# Designing a nanobody against an mRNA interferase

The starting design is a nanobody modelled against the mRNA interferase of GvMRE, an endosymbiont of Glomus versiforme. All structures and binding effects described here come from computation, not experiment.

Target sequence: MVKMKKSNKDNVRSTVSKGEVYWFDPLKKTEENVSPLVVILSGKVHNKFSSNVIFNTASSQNVETVRKFFEVACEIANKKIKVSASVIHMLRKKTFLEKAIYLGELRPEKVKEINEKIKLILDLD

Starting nanobody: QVQLQESGGGLVQAGGSLRLSCAASGNIGSSDVVGWYRQAPGKEREFVAGIIDSLTAYADSVKGRFTISRDNAKNTVYLQMNSLKPEDTAVYYCAAYRRLTQESYWGQGTQVTVSS

Here is the predicted structure of the unmutated complex.
Amino acid sequence: MVKMKKSNKDNVRSTVSKGEVYWFDPLKKTEENVSPLVVILSGKVHNKFSSNVIFNTASSQNVETVRKFFEVACEIANKKIKVSASVIHMLRKKTFLEKAIYLGELRPEKVKEINEKIKLILDLD
Amino acid sequence: QVQLQESGGGLVQAGGSLRLSCAASGNIGSSDVVGWYRQAPGKEREFVAGIIDSLTAYADSVKGRFTISRDNAKNTVYLQMNSLKPEDTAVYYCAAYRRLTQESYWGQGTQVTVSS
């Protein structure tokens, strides 16, 4: 049998970008099961140089009822979701990527909306 | 509290198709996650596909070939597997995660064998 070197590990994502949406597998045991859906919050510098990723949680539930100051209505894969801008988590990048499945990117205007909610929530200028 | 039963596995030639079913004994709510996982001999169990409500996710190795779907009336989740390859050979497990109780449930598995 010829030993083939191709594997799915050769195509594994090694980093993340702000606004990316991930399925965060709750059935793969880790220290934390934060939400089945997450959206990358951390920016380019952090994602490049830190061993950690920072993200918001999201939900496909009750998407018609969006809390004005804390949530942003978004879409991924033609499905409605809402992002909880006030719910922020940090995990080691390696640990995150072991259970995360890339779903796509939010539209730039939705990323901007999330940023504006973060400014409000954290009293930033 | 929830029992999961897989069916539909078997032997198939490369390029063929199979449809796996996962019947649940308890209600699977819209906030609950259902997924398919597989384990080949000597390898760790890996994620294949998942569904919450109508939102789906797929491992890169199966994207475009496999489709997860849900029939709420039958309380059943399906995995349609097309364009099967020998490397898809594994025991396939259905699993569910109840968000409200943070409990997970696993089926017993069904063998899928893809011959070249």
């Amino acid at each position: 049998m010829v030993k083939m070197k191709k594997s799915n590990k050769d195509n594994v994502r090694s980093t993340v970008s702000k606004g990316e949406v991930y399925w965060f597998d709750p059935l793969k045991k880790t220290e934390e099961n934060v939400s089945p859906l997450v959206v990358i919050l951390s920016g380019k510098v952090h994602n490049k140089f830190s061993s950690n990723v920072i993200f918001n949680t999201a939900s496909s539930q009750n998407v018609e009822t969006v809390r004005k100051f804390f949530e942003v209505a978004c879409e991924i894969a033609n499905k409605k979701i809402k992002v909880s801008a006030s719910v922020i988590h940090m995990l080691r990048k390696k640990t995150f990527l072991e259970k995360a499945i890339y779903l796509g990117e939010l539209r730039p205007e939705k990323v901007k909306e999330i940023n504006e909610k973060i400014k409000l929530i954290l009293d930033l200028d | 509290q929830v029992q999961l039963q897989e069916s539909g596995g078997g032997l198939v030639q490369a390029g063929g198709s199979l449809r796996l079913s996962c019947a649940a004994s308890g209600n699977i709510g819209s906030s609950d996650v259902v997924g398919w996982y597989r384990q080949a001999p000597g390898k760790e169990r890996e994620f294949v596909a998942g569904i919450i409500d109508s939102l789906t996710a797929y491992a890169d190795s199966v994207k475009g070939r496999f489709t997860i779907s849900r029939d709420n009336a039958k309380n059943t989740v399906y995995l349609q597997m097309n364009s099967l390859k020998p490397e898809d050979t594994a025991v396939y497990y259905c699993a569910a995660y109840r968000r409200l109780t943070q409990e997970s449930y696993w089926g017993q598995g069904t063998q899928v064998t893809v011959s070249s």

Residues are numbered sequentially along each chain, not by an antibody scheme. The binder's V33, F47, I52 and A57 gather around target W23, while its Y37, A95, Y97 and W106 surround target L27. Binder Y37 also hydrogen-bonds to target D25. Each variant is built on, and compared with, the template: the best design so far.

1. What does S30H/S31N/D53S/Y97M do? The binder's S30 and S31 meet target Q61, D53 grazes target S60 and Q61, and Y97 rests on target P26 and L27. The set is predicted to be very damaging. No reliable pose emerges, and the blame cannot be assigned to one swap.

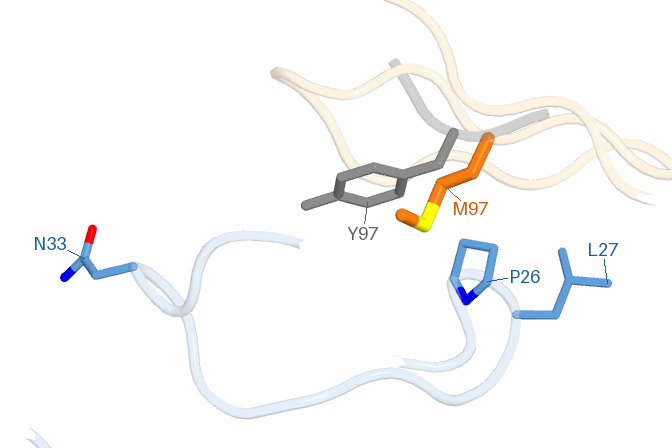
Y97M near target P26, L27 and N33, with the old side chain gray, the new one orange and target residues blue. Dashes in these pictures mark polar contacts in a single prediction; a bond that most other predictions lack is treated as absent in the text.

2. How does D53S/L55A/A95N/R99N fare? Besides D53, it replaces L55, which touches target L37 and K79, A95, which touches target L27, and R99, which touches target P36. The prediction is severely damaging, with no dependable placement. Lost nonpolar contact may contribute, but no swap is isolated.

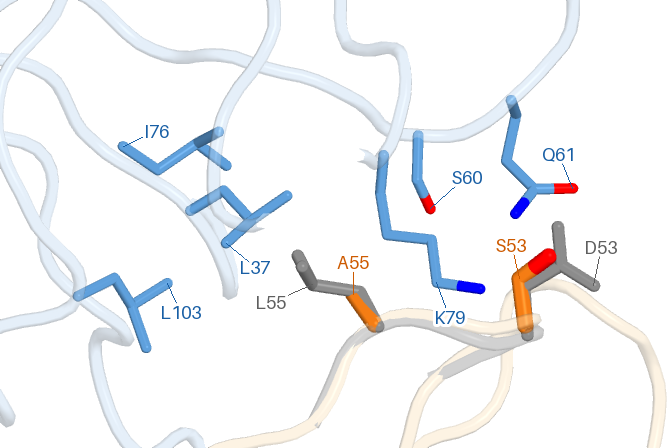
L55A and D53S, overlaid on the template's pose, near target L37, S60, Q61 and K79.

3. What about L55I alone, at the CDR2 position lying against target L37 and K79? This is predicted to be advantageous, and it becomes the template. Isoleucine keeps both contacts, and binder A57 now reaches target I101. Branching closer to the backbone may fit this patch better while preserving its hydrophobic character.

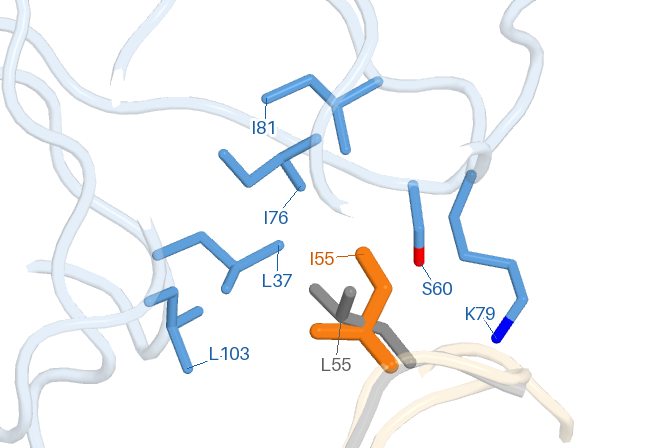
L55I beside target L37, K79 and I81.

4. What follows from D53V/Y58H/R99F/S104E? In the template, D53 touches target S60 and R99 touches target P36, while Y58 and S104 skim target I101 and L27, respectively. Together the swaps are predicted to be highly damaging. F99 moves to target V34 and E104 meets target L27, while binder Y37 and A95 lose their packing on target D25 and L27. Disturbing that patch may outweigh the new contacts.

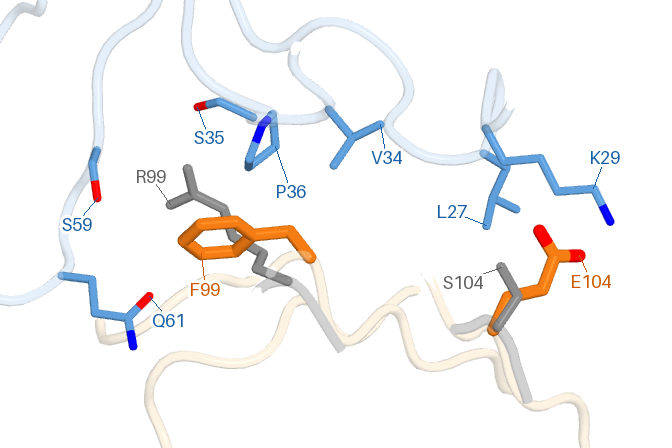
R99F and S104E near target L27, V34 and P36.

5. What happens with G50F, where the binder's glycine only brushes target W23? A very damaging effect is predicted, and the binder has no convincing pose. There is probably too little room here for a ring.

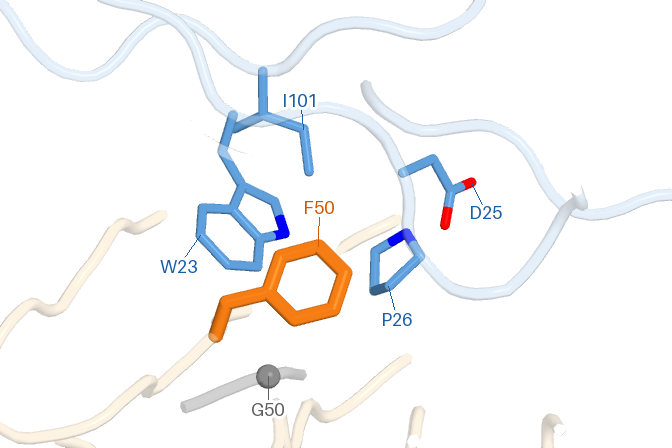
G50F near target W23, D25, P26 and I101.

6. How does S54D affect a CDR2 position resting on target K79? It is predicted to be tolerated, with no real gain, so the template stays. D54 forms a salt bridge with K79, and binder D53 hydrogen-bonds to target S60. Exposed charge pairs often repay little more than the cost of shedding water, which may apply here.

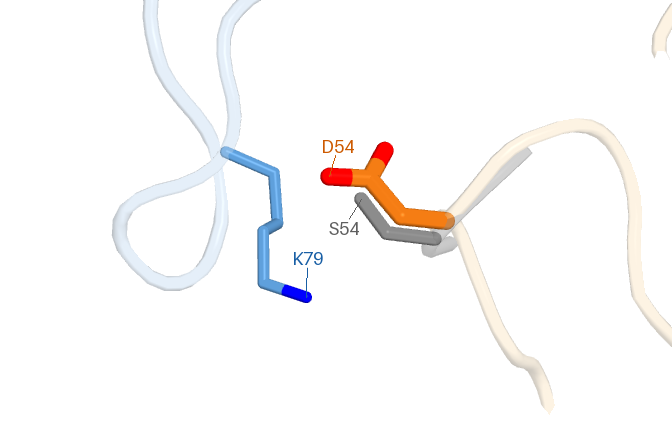
S54D beside target K79.

7. What comes of I52W, at a CDR2 position touching target W23 and P36? The swap is predicted to be advantageous and is carried forward. Tryptophan keeps those partners and adds target L37 and S59. Binder I55 also reaches target W23 and D53 engages target S60 and Q61, although binder S31 and S54 lose contacts. The broad ring likely covers surface that isoleucine leaves open.

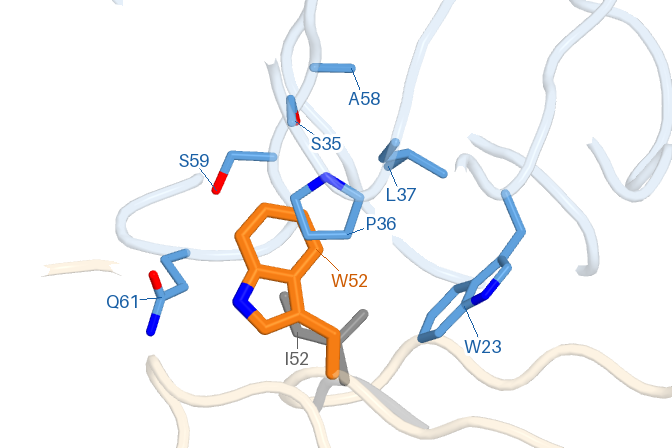
I52W among target W23, P36, L37 and S59.

8. What does S30T do in CDR1, where the serine now only grazes target Q61? The prediction is neutral: the swap is tolerated but not kept. T30 makes a backbone hydrogen bond to Q61, a kind of contact that needs no particular side chain.

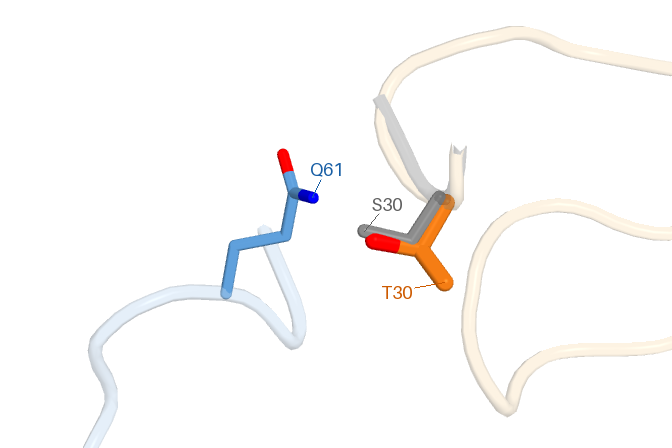
S30T beside target Q61.

9. How does I28V/W52D/S54D/S104G compare? Binder I28 has no steady partner, W52 spans target W23, P36, L37 and S59, and S54 and S104 make only glancing contacts. The combination is predicted to be damaging. D52 hydrogen-bonds to target S60 and D54 pairs with target K79, but position 52 no longer reaches target L37 or S59. Losing the ring is a plausible cause, though untested alone here.

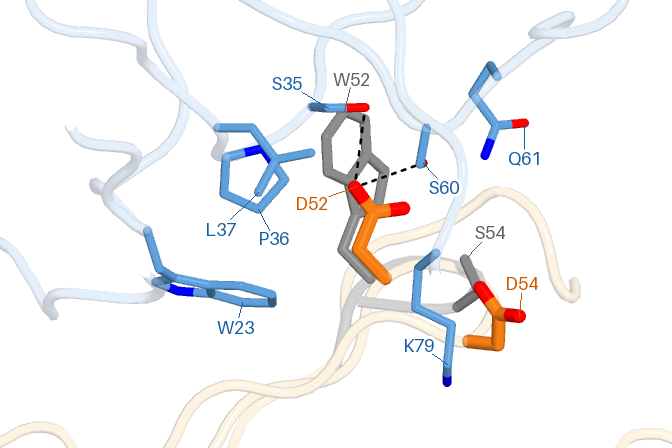
W52D and S54D near target W23, P36, L37, S60 and K79.

10. What if W52R alone replaces the ring lying across target W23, P36, L37 and S59? This is predicted to be severely damaging, leaving no trustworthy pose. Arginine is large too, but its charge and flexibility probably suit this mostly nonpolar surface poorly.

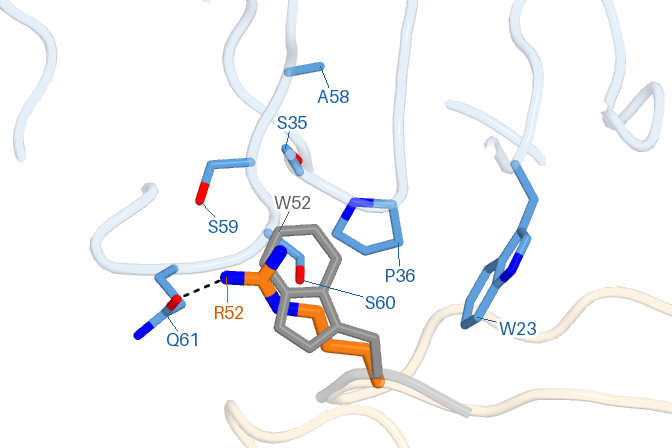
W52R near target W23, P36 and S59.

11. How does G50Y fare at the glycine next to target W23? Tyrosine is predicted to be very damaging. As with phenylalanine, no reliable placement is found, which again suggests crowding.

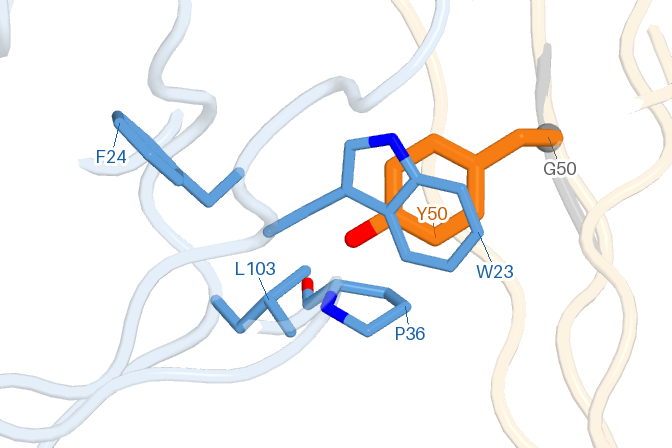
G50Y, overlaid on the template's pose, near target W23, F24 and P36.

12. And A57Y, where the CDR2 alanine touches target W23 and I101? The predicted effect is strongly damaging, and the pose becomes uncertain. A methyl group may already fill the available space.

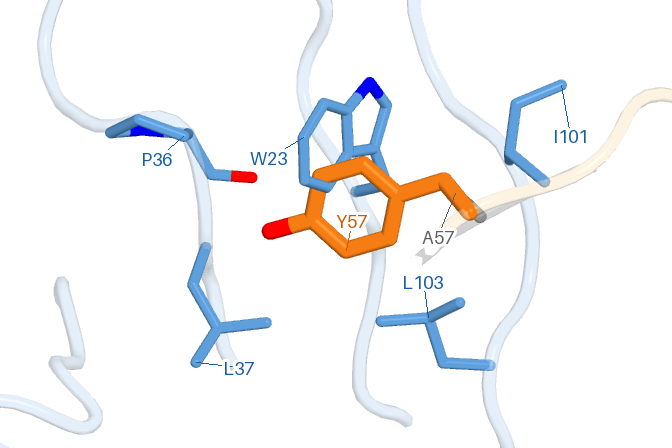
A57Y, overlaid on the template's pose, near target W23, L37 and I101.

13. What does Y97D do to a CDR3 position lying on target P26 and L27? It is predicted to be tolerated, leaving the template unchanged. Aspartate still touches both residues, so the aromatic ring appears dispensable.

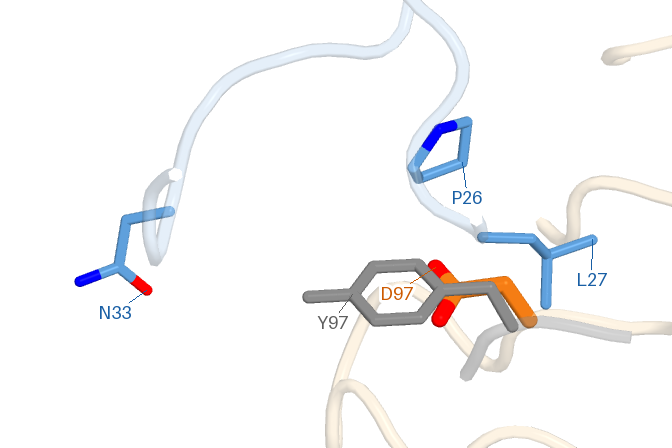
Y97D beside target P26 and L27.

14. What results from G50S/D53E/Y97L/R99L? Binder G50 brushes target W23, D53 engages target S60 and Q61, Y97 covers target P26 and L27, and R99 touches target P36. The set is predicted to be damaging. The binder adopts a different pose, with L97 on target W23, P26 and I101, and L99 on target L37 and K79. These contacts apparently do not make up for the original arrangement, and which swap drives the shift is unclear.

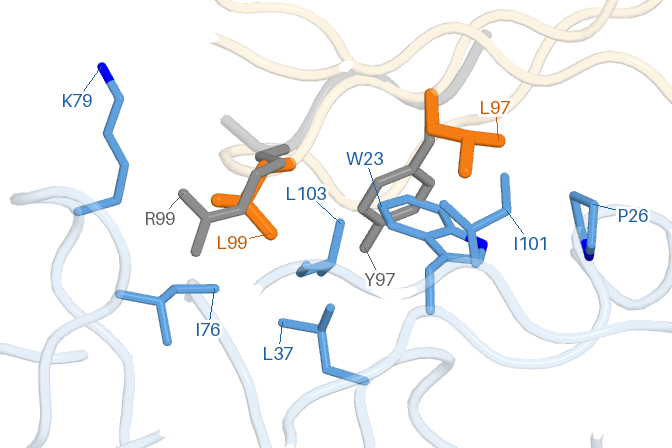
R99L and Y97L, with the template overlaid on the variant, near target W23, P26, L37 and K79.

15. What about D53G/S54D/R99V/L100A? Binder D53 hydrogen-bonds to target S60, S54 skims target S60 and K79, R99 touches target P36, and L100 has no steady partner. The group is predicted to be advantageous and becomes the template. The new residues hardly touch the target, but binder W52 gains contact with target S60 and Q61, including a backbone hydrogen bond to S60. Glycine may let CDR2 settle closer, though no single swap can be credited.

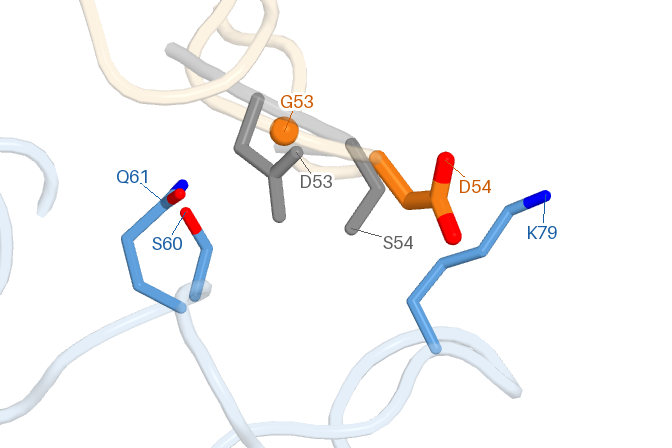
D53G and S54D near target S60, Q61 and K79.

16. What does V33I do in CDR1, where valine sits against target W23, P26 and P36? It is predicted to be highly damaging, with no dependable pose. The fit seems too snug for even one more carbon.

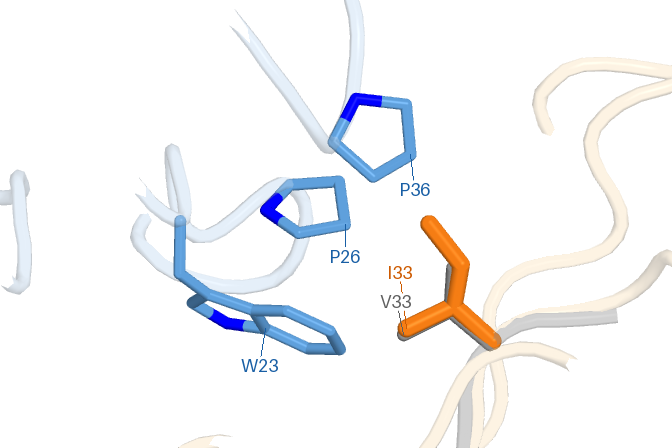
V33I, overlaid on the template's pose, near target W23, P26 and P36.

The best design is variant 15, which carries I52W/D53G/S54D/L55I/R99V/L100A. It has a confidently modelled interface and is predicted to bind far better than the start.

Final nanobody: QVQLQESGGGLVQAGGSLRLSCAASGNIGSSDVVGWYRQAPGKEREFVAGIWGDITAYADSVKGRFTISRDNAKNTVYLQMNSLKPEDTAVYYCAAYRVATQESYWGQGTQVTVSS

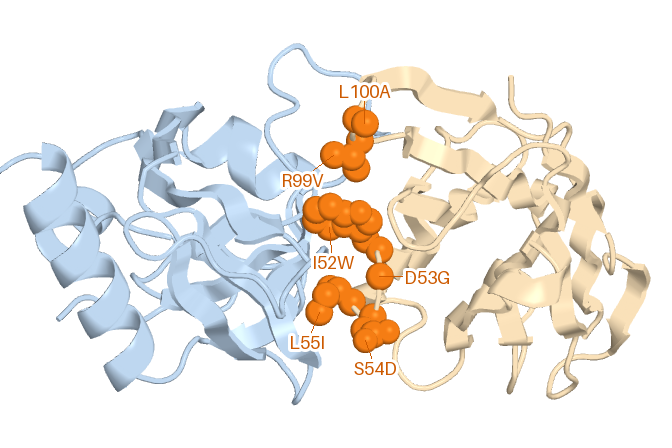
The final complex, with the target pale blue, the binder pale orange and side chains that differ from the start as orange spheres.

The predictions favor a binder that fits closely around target W23, P36 and L37. Tryptophan at binder position 52 spans these and extends to target S59, S60 and Q61, while isoleucine at 55 covers target W23, L37, K79 and I81. Binder V33 and F47 complete the packing on W23. On the neighboring patch, binder Y37 hydrogen-bonds to target D25 and joins A95, Y97 and W106 around target L27, although position 97 also accepts aspartate.

The predictions also favor keeping the binder's tight positions small: valine at 33, glycine at 50 and alanine at 57. They argue against rings at 50 or 57, isoleucine at 33 and charge at 52. Extra polar contacts with target K79 or Q61 bring no predicted gain by themselves.